Sequence variants of a minibinder against an NTF2 fold immunity protein

The starting design was a helical minibinder of 91 residues, modelled against an NTF2 fold immunity protein domain-containing protein.

Target sequence: MNEQTLEDYLIYIVMKYGGKWNEIEDNIYKLHEQEEEELKLKFQGDDYYYVKRTDWFAKFSSFITPLFDEFCTDKNRVYGGKNRTSFGFPLKFAGIEKPVETSVILKNKNRAEVFVKTDTNFSDEYLFILLKKAGLWKIDSYKNRRYRSEKWSLMIL

Starting design: GAKTISEVLKEILKKKDIYLGRNPDSIFLSVNKIFVDALEEQPTEEERQKLLKEIKKVLKKVRKAHEKFKREKNQKKMLKKLEEIFQEALQ

The two are predicted to dock like this:
């Protein structure tokens, strides 16, 4: 695979993962909102606030796990991915499907960095670390920075 | 045995970083789940109702914080307020 084709593929991995994450998160959040509206109609006053809800965290995790397994490195993580994660707004990878700029740095044959700049209201920028293991490129970690910050924050994958 | 309100609140405080939500709704769902699970684990209806009475007292404050910080879109202040509510209830 030549260098340009590899770089295009690494960008594809990042955008596909982020896009699918956003799709799943948005769907779960909307289903959660539908349940909340139904409960508000059925339960008045105090009952609404302690009635049992669908375990939205378990449902979100069930949809995220196969995505995470396909795209991300298999290492022990205390948070994120399979271990415990949350959904909400804004979406975790807001803006990633419509980047204003992307670039790739091939650090060596087994390590790459993929930069994604967006035009979200916070000017989100993402920096993904990808590792090649057993012939497969996977996302290992990512960083985010926002409007006018020069400093990257390590994020929970 | 029967799980007490103190044990439930300590569980929430222990797991707050794991339940860090990106918005007030996710934080509320995390707290609600812990309360509901604790109620279902009680061995008798009498003990369930006793725990529910204590949960209702705390939920009034949680509800007010949720509504306020959902409107303000400020999950960080919600988490801080919830920690205060739970620590006060433990005293």
């Amino acid at each position: 695979m030549n260098e340009q084709t590899l770089e295009d593929y690494l960008i594809y991995i990042v955008m596909k993962y982020g896009g699918k994450w956003n799709e799943i998160e948005d769907n779960i959040y909307k289903l959660h909102e539908q349940e909340e509206e139904e409960l508000k109609l059925k339960f008045q006053g105090d009952d609404y606030y302690y009635v049992k809800r669908t375990d939205w965290f378990a449902k979100f995790s069930s949809f995220i796990t196969p995505l995470f397994d396909e795209f991300c490195t298999d290492k022990n993580r205390v948070y994120g991915g399979k271990n415990r994660t949350s959904f909400g707004f804004p979406l975790k990878f807001a803006g990633i499907e419509k980047p204003v700029e992307t670039s790739v740095i091939l650090k060596n044959k087994n390590r790459a960095e993929v930069f994604v700049k967006t035009d979200t209201n916070f000017s989100d920028e993402y920096l993904f670390i990808l590792l090649k293991k057993a012939g497969l490129w996977k996302i290992d970690s990512y960083k985010n920075r926002r409007y006018r910050s020069e400093k990257w924050s390590l994020m929970i994958l | 045995g029967a799980k007490t309100i103190s044990e439930v609140l300590k569980e929430i405080l222990k797991k707050k970083d794991i339940y860090l939500g990106r918005n007030p709704d996710s934080i509320f769902l995390s707290v609600n789940k812990i309360f509901v699970d604790a109620l279902e684990e009680q061995p008798t209806e009498e003990e369930r109702q006793k725990l529910l009475k204590e949960i209702k007292k705390v939920l009034k404050k949680v509800r007010k914080a949720h509504e306020k910080f959902k409107r303000e879109k400020n999950q960080k202040k919600m988490l801080k307020k919830l920690e205060e509510i739970f620590q006060e209830a433990l005293q």

The binder sat on the target mainly through its third and fourth helices. On helix 3, Leu29 lay among target His32, Arg53, Trp56, Phe57 and Phe87, while Lys33 and Glu40 formed salt bridges with target Asp55 and Lys52. On helix 4, Leu52, Lys56, Leu59 and Arg63 covered target Tyr49 and Tyr50, and Ile18 of helix 2 reached target Tyr79 and Arg84. All structures and effects described here were predicted by modelling, and none was tested by experiment. Each variant was compared with the parent sequence, meaning the best design at that point.

1. R22K+K33Q lowered computed binding. In the parent, binder loop residue Arg22 had grazed target Ser86, and Lys33 had paired with target Asp55. The variant could not be placed reliably on the target, so its contacts were unknown and neither mutation could be singled out.

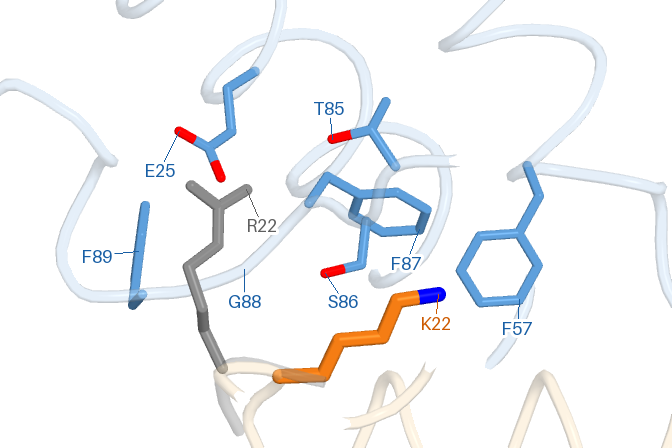
R22K overlaid on the parent pose, with the old side chain in gray, the new one in orange and target residues, including Ser86 and Phe87, in blue. Here and below, any dashes link polar atoms that lie close in one sampled model; a bond that most other predictions lack is treated as absent in the text.

2. With D17S+Y19S, computed binding stayed about level, and the parent sequence was kept. On binder helix 2, position 17 gave up a marginal contact with target Tyr79, while Ser19 settled against that ring, where Tyr19 had made no lasting contact. Binder Asn32 also lost its hydrogen bond to the backbone of target Val51. These changes may have offset one another.

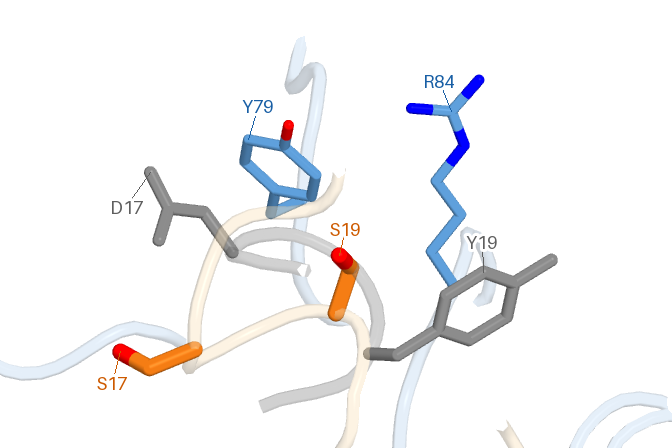
D17S+Y19S beside target Tyr79 and Arg84.

3. Computed binding went down with I18Q+K33E. Binder Ile18 had rested against target Tyr79 and Arg84, and Lys33 against target Asp55, but the variant had no dependable placement. A more polar residue at 18 or a negative charge facing Asp55 could each have been unfavorable.

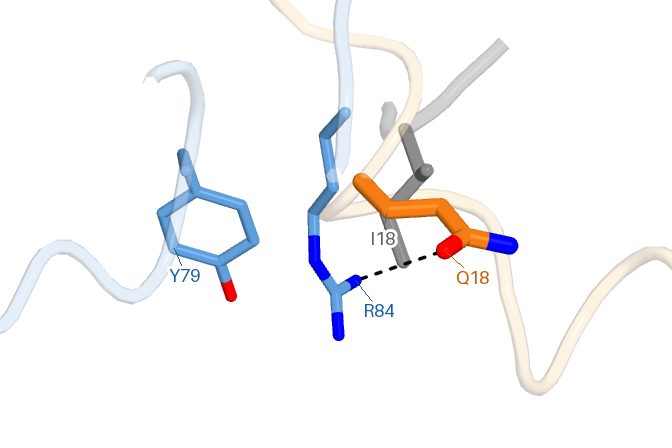
I18Q with target Tyr79 and Arg84.

4. K33T alone left computed binding essentially unchanged and was not carried forward. The short threonine lost the salt bridge to target Asp55, while binder Asp37 gained one with target Lys52. The Lys33 bridge therefore seemed dispensable or replaceable, and its loss alone was unlikely to explain variants 1 and 3.

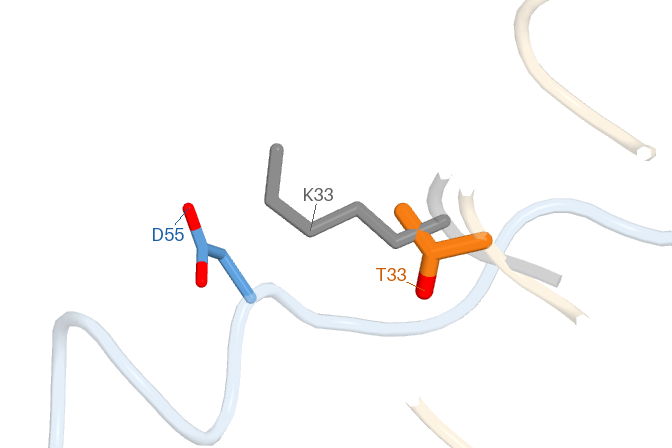
K33T and target Asp55.

5. N32L+E40R brought computed binding down. On binder helix 3, Asn32 had hydrogen-bonded to the backbone of target Val51, and Glu40 had paired with target Lys52. A leucine side chain cannot form that bond, and arginine would set a positive charge against the lysine. Either might have been responsible, although no trustworthy arrangement of the variant emerged.

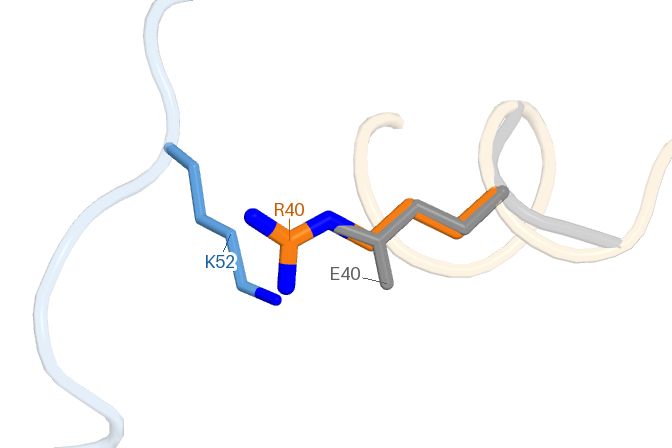
E40R superimposed on the parent pose, near target Lys52.

6. N23H+L29F made little difference to computed binding, and the parent sequence remained. Binder Asn23 had skimmed target residues 87 to 89, whereas His23 met target Tyr29 and His32 and hydrogen-bonded to Glu33. Binder Phe29 kept target His32 and Arg53 and reached Glu36, but left Trp56, Phe57 and Phe87. Binder Arg22 gained a hydrogen bond to the target backbone at Pro90, and Asn32 lost its own. The new contacts possibly compensated for leaving the aromatic cluster.

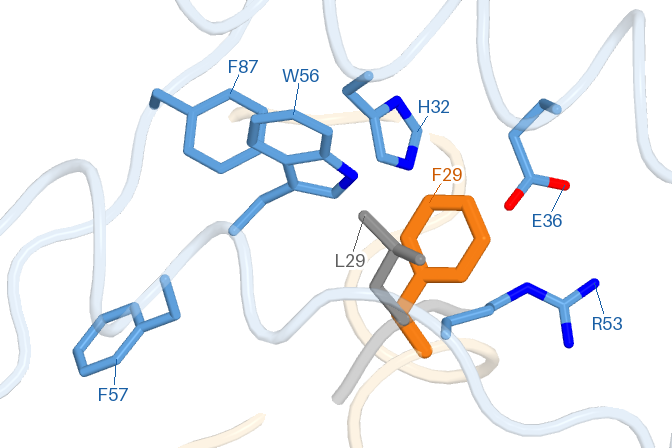
L29F among target His32, Glu36, Arg53, Trp56, Phe57 and Phe87.

7. Computed binding held roughly steady with S30E, which was not retained. The longer glutamate on binder helix 3 lay more fully against target Phe57 than serine had. However, binder Phe28 and Leu29 lost target Arg53, and Leu29 also lost Trp56, which may have cancelled any benefit.

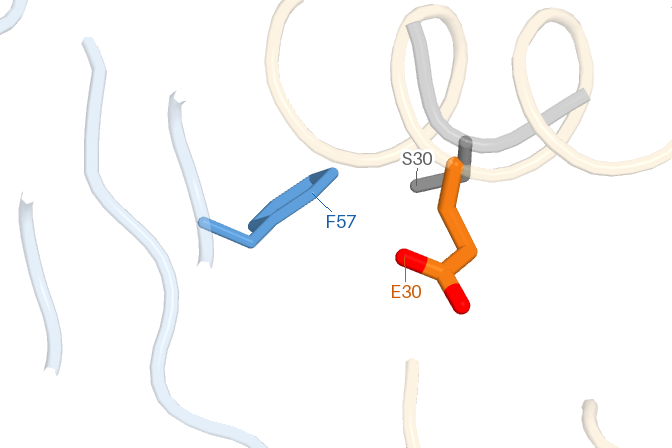
S30E next to target Phe57.

8. For N23D+L52P, computed binding fell. Binder Asn23 had lightly touched target residues 87 to 89, and Leu52 had leaned on target Tyr50; the variant's position was uncertain. Proline lacks a backbone amide hydrogen and may have disturbed helix 4, although the new charge at 23 could also have contributed.

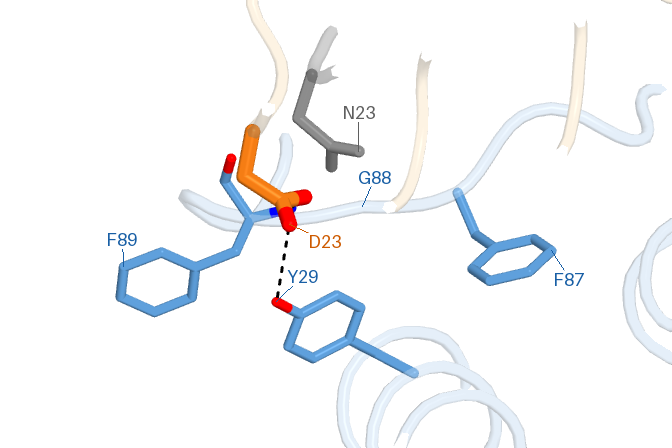
N23D with target Tyr29, Phe87, Gly88 and Phe89.

9. The single mutation K56S reduced computed binding. Lys56 on binder helix 4 had lain against target Tyr50, and no reliable complex was obtained with serine. The long aliphatic stem of lysine probably covered the ring in a way that a short polar group could not.

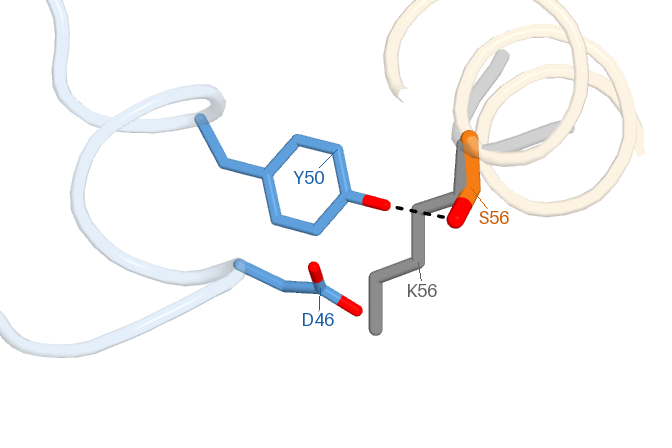
K56S near target Asp46 and Tyr50.

10. I18Y+V36E sent computed binding down. Binder Ile18 had contacted target Tyr79 and Arg84, and Val36 had contacted target Lys52. The variant found no convincing fit, even though glutamate could in principle pair with that lysine. Extra bulk at 18 and lost nonpolar surface at 36 were both plausible causes.

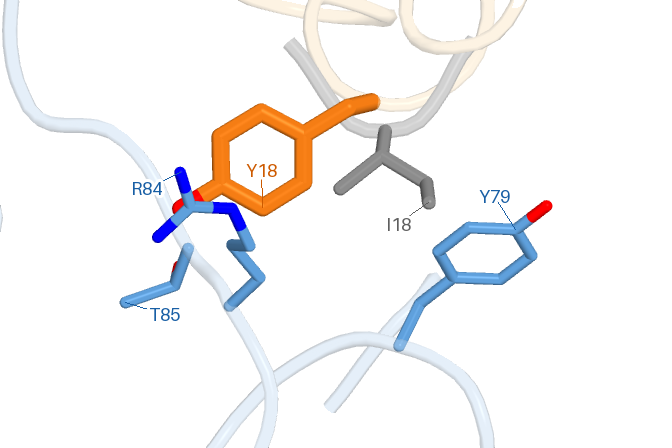
I18Y laid over the parent pose, with target Tyr79, Arg84 and Thr85.

11. With D17E+K73E, computed binding went up, and this variant became the parent sequence. Binder Glu17, one methylene longer than aspartate, turned a glancing contact with target Tyr79 into a fuller one. In a binder loop, Glu73 just reached target Phe89 and Pro90, where Lys73 had no stable partner. Binder Leu29 lost target Arg53. Either the added reach or the charge reversal could have produced the gain.

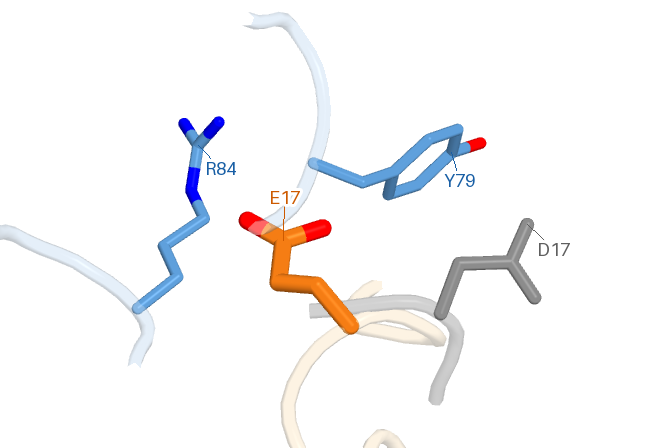
D17E with target Tyr79 and Arg84, the earlier binder overlaid on the new pose.

12. G21L raised computed binding sharply and was carried forward. Binder Gly21 had only brushed target Ser86, whereas leucine nestled against it. Binder Arg22 gained a backbone hydrogen bond to the same serine, and Leu39 reached target Tyr50. Leucine probably both added contact surface and restrained a flexible loop. The salt bridge from binder Lys33 to target Asp55 disappeared, again suggesting that it was not essential.

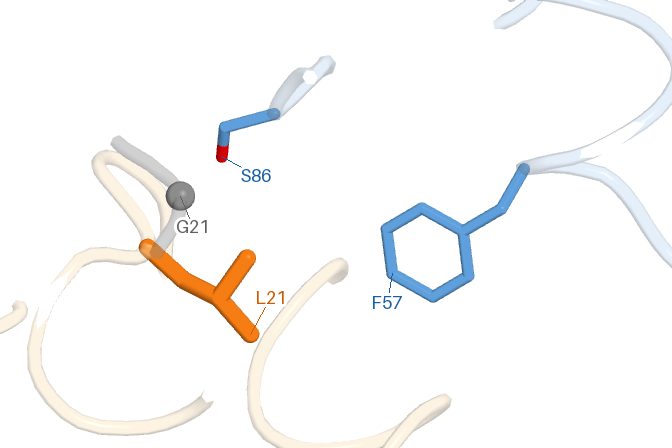
G21L beside target Phe57 and Ser86.

13. Computed binding dropped steeply with S26Y+R63M. Ser26 on binder helix 3 had touched target Phe57 and hydrogen-bonded to Ser86 and the Phe87 backbone; tyrosine kept only a faint contact with Phe57. On helix 4, Met63 still met target Tyr49 but lacked the arginine's salt bridge to Asp46. Binder Arg22, Leu29 and Leu39 also lost their respective links to target Ser86, Phe87 and Tyr50. The tyrosine may have been too large for a close polar site, but its effect was not separated from that of the lost charge.

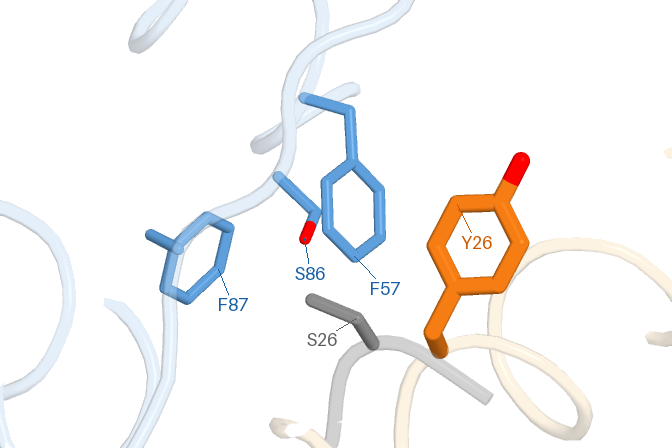
S26Y with target Phe57, Ser86 and Phe87.

14. L29F+L52M caused a large fall in computed binding. Binder Phe29 again left target Trp56, Phe57 and Phe87, contacting His32 and Glu36. Binder Met52 did not maintain the leucine's contact with target Tyr50, and Arg22 lost its backbone bond to target Ser86. Because L29F had been tolerated in variant 6, the fall might have reflected L52M, the absence of His23 or the altered parent.

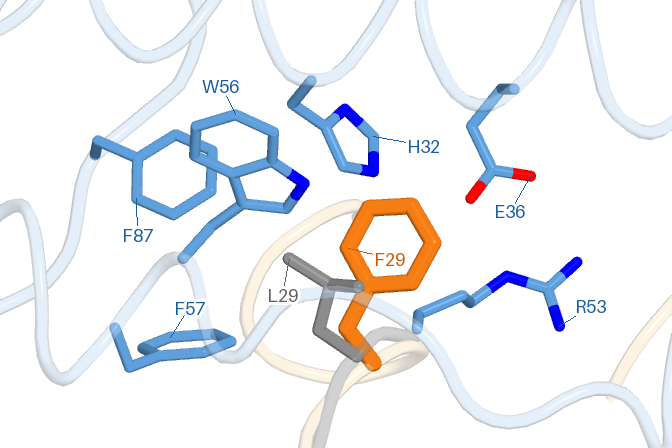
L29F and target His32, Glu36, Trp56, Phe57 and Phe87.

15. Computed binding rose with L59F+R71K, and both mutations were kept. On binder helix 4, Phe59 contacted target Tyr49 and Tyr50 as leucine had, while position 71 had no persistent target contact before or after. Binder Lys16 and Glu17 gained contacts with target Tyr79, and Asn23 with target Pro90, although Arg22 and Asn23 lost hydrogen bonds to target Ser86, Phe87 and Pro90. A broader aromatic surface against the tyrosines was the likelier cause, but L59F was not tested alone.

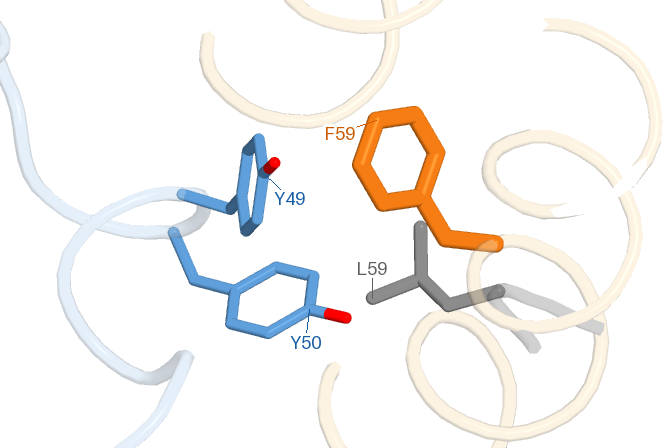
L59F with target Tyr49 and Tyr50, the earlier binder superimposed on the new pose.

The best design overall carried D17E+G21L+L59F+R71K+K73E. Its computed binding was far above that of the start, and its interface was predicted with confidence.

Final design: GAKTISEVLKEILKKKEIYLLRNPDSIFLSVNKIFVDALEEQPTEEERQKLLKEIKKVFKKVRKAHEKFKKEENQKKMLKKLEEIFQEALQ

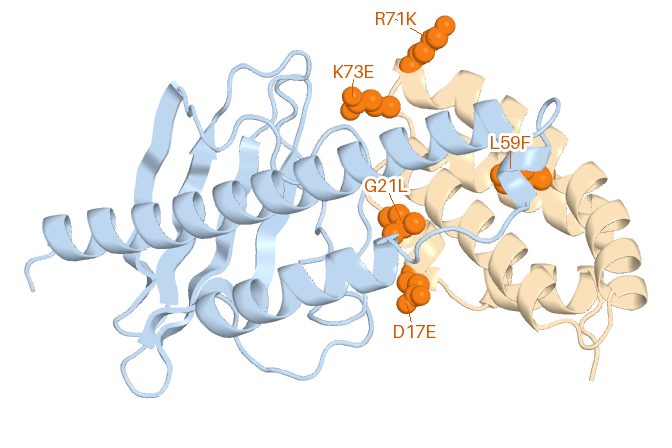
The final complex, with the target in pale blue, the binder in pale orange and side chains that differ from the start as orange spheres.

Taken together, the predictions favored generous coverage of target Tyr49 and Tyr50 by binder helix 4, with leucine at 52, a long lysine at 56 and probably an aromatic ring at 59. Around target Phe57, Ser86 and Phe87, they favored binder leucine at 21, the only gain traced to one mutation, along with a small hydrogen-bonding residue at 26 and leucine at 29. Complementary charges surrounded these patches in the final model: binder Glu17, Arg22, Lys56, Arg63 and Glu73 paired with target Arg84, Asp124, Asp47, Asp46 and Arg146, respectively. The salt bridge from binder Lys33 appeared optional.

The predictions disfavored shortening binder Lys56 to serine. On the weaker evidence of paired mutations, they also argued against a bulky residue at 26, proline or methionine at 52, loss of the positive charge at 63, and the replacements tried for Ile18, Arg22, Asn32, Val36 and Glu40.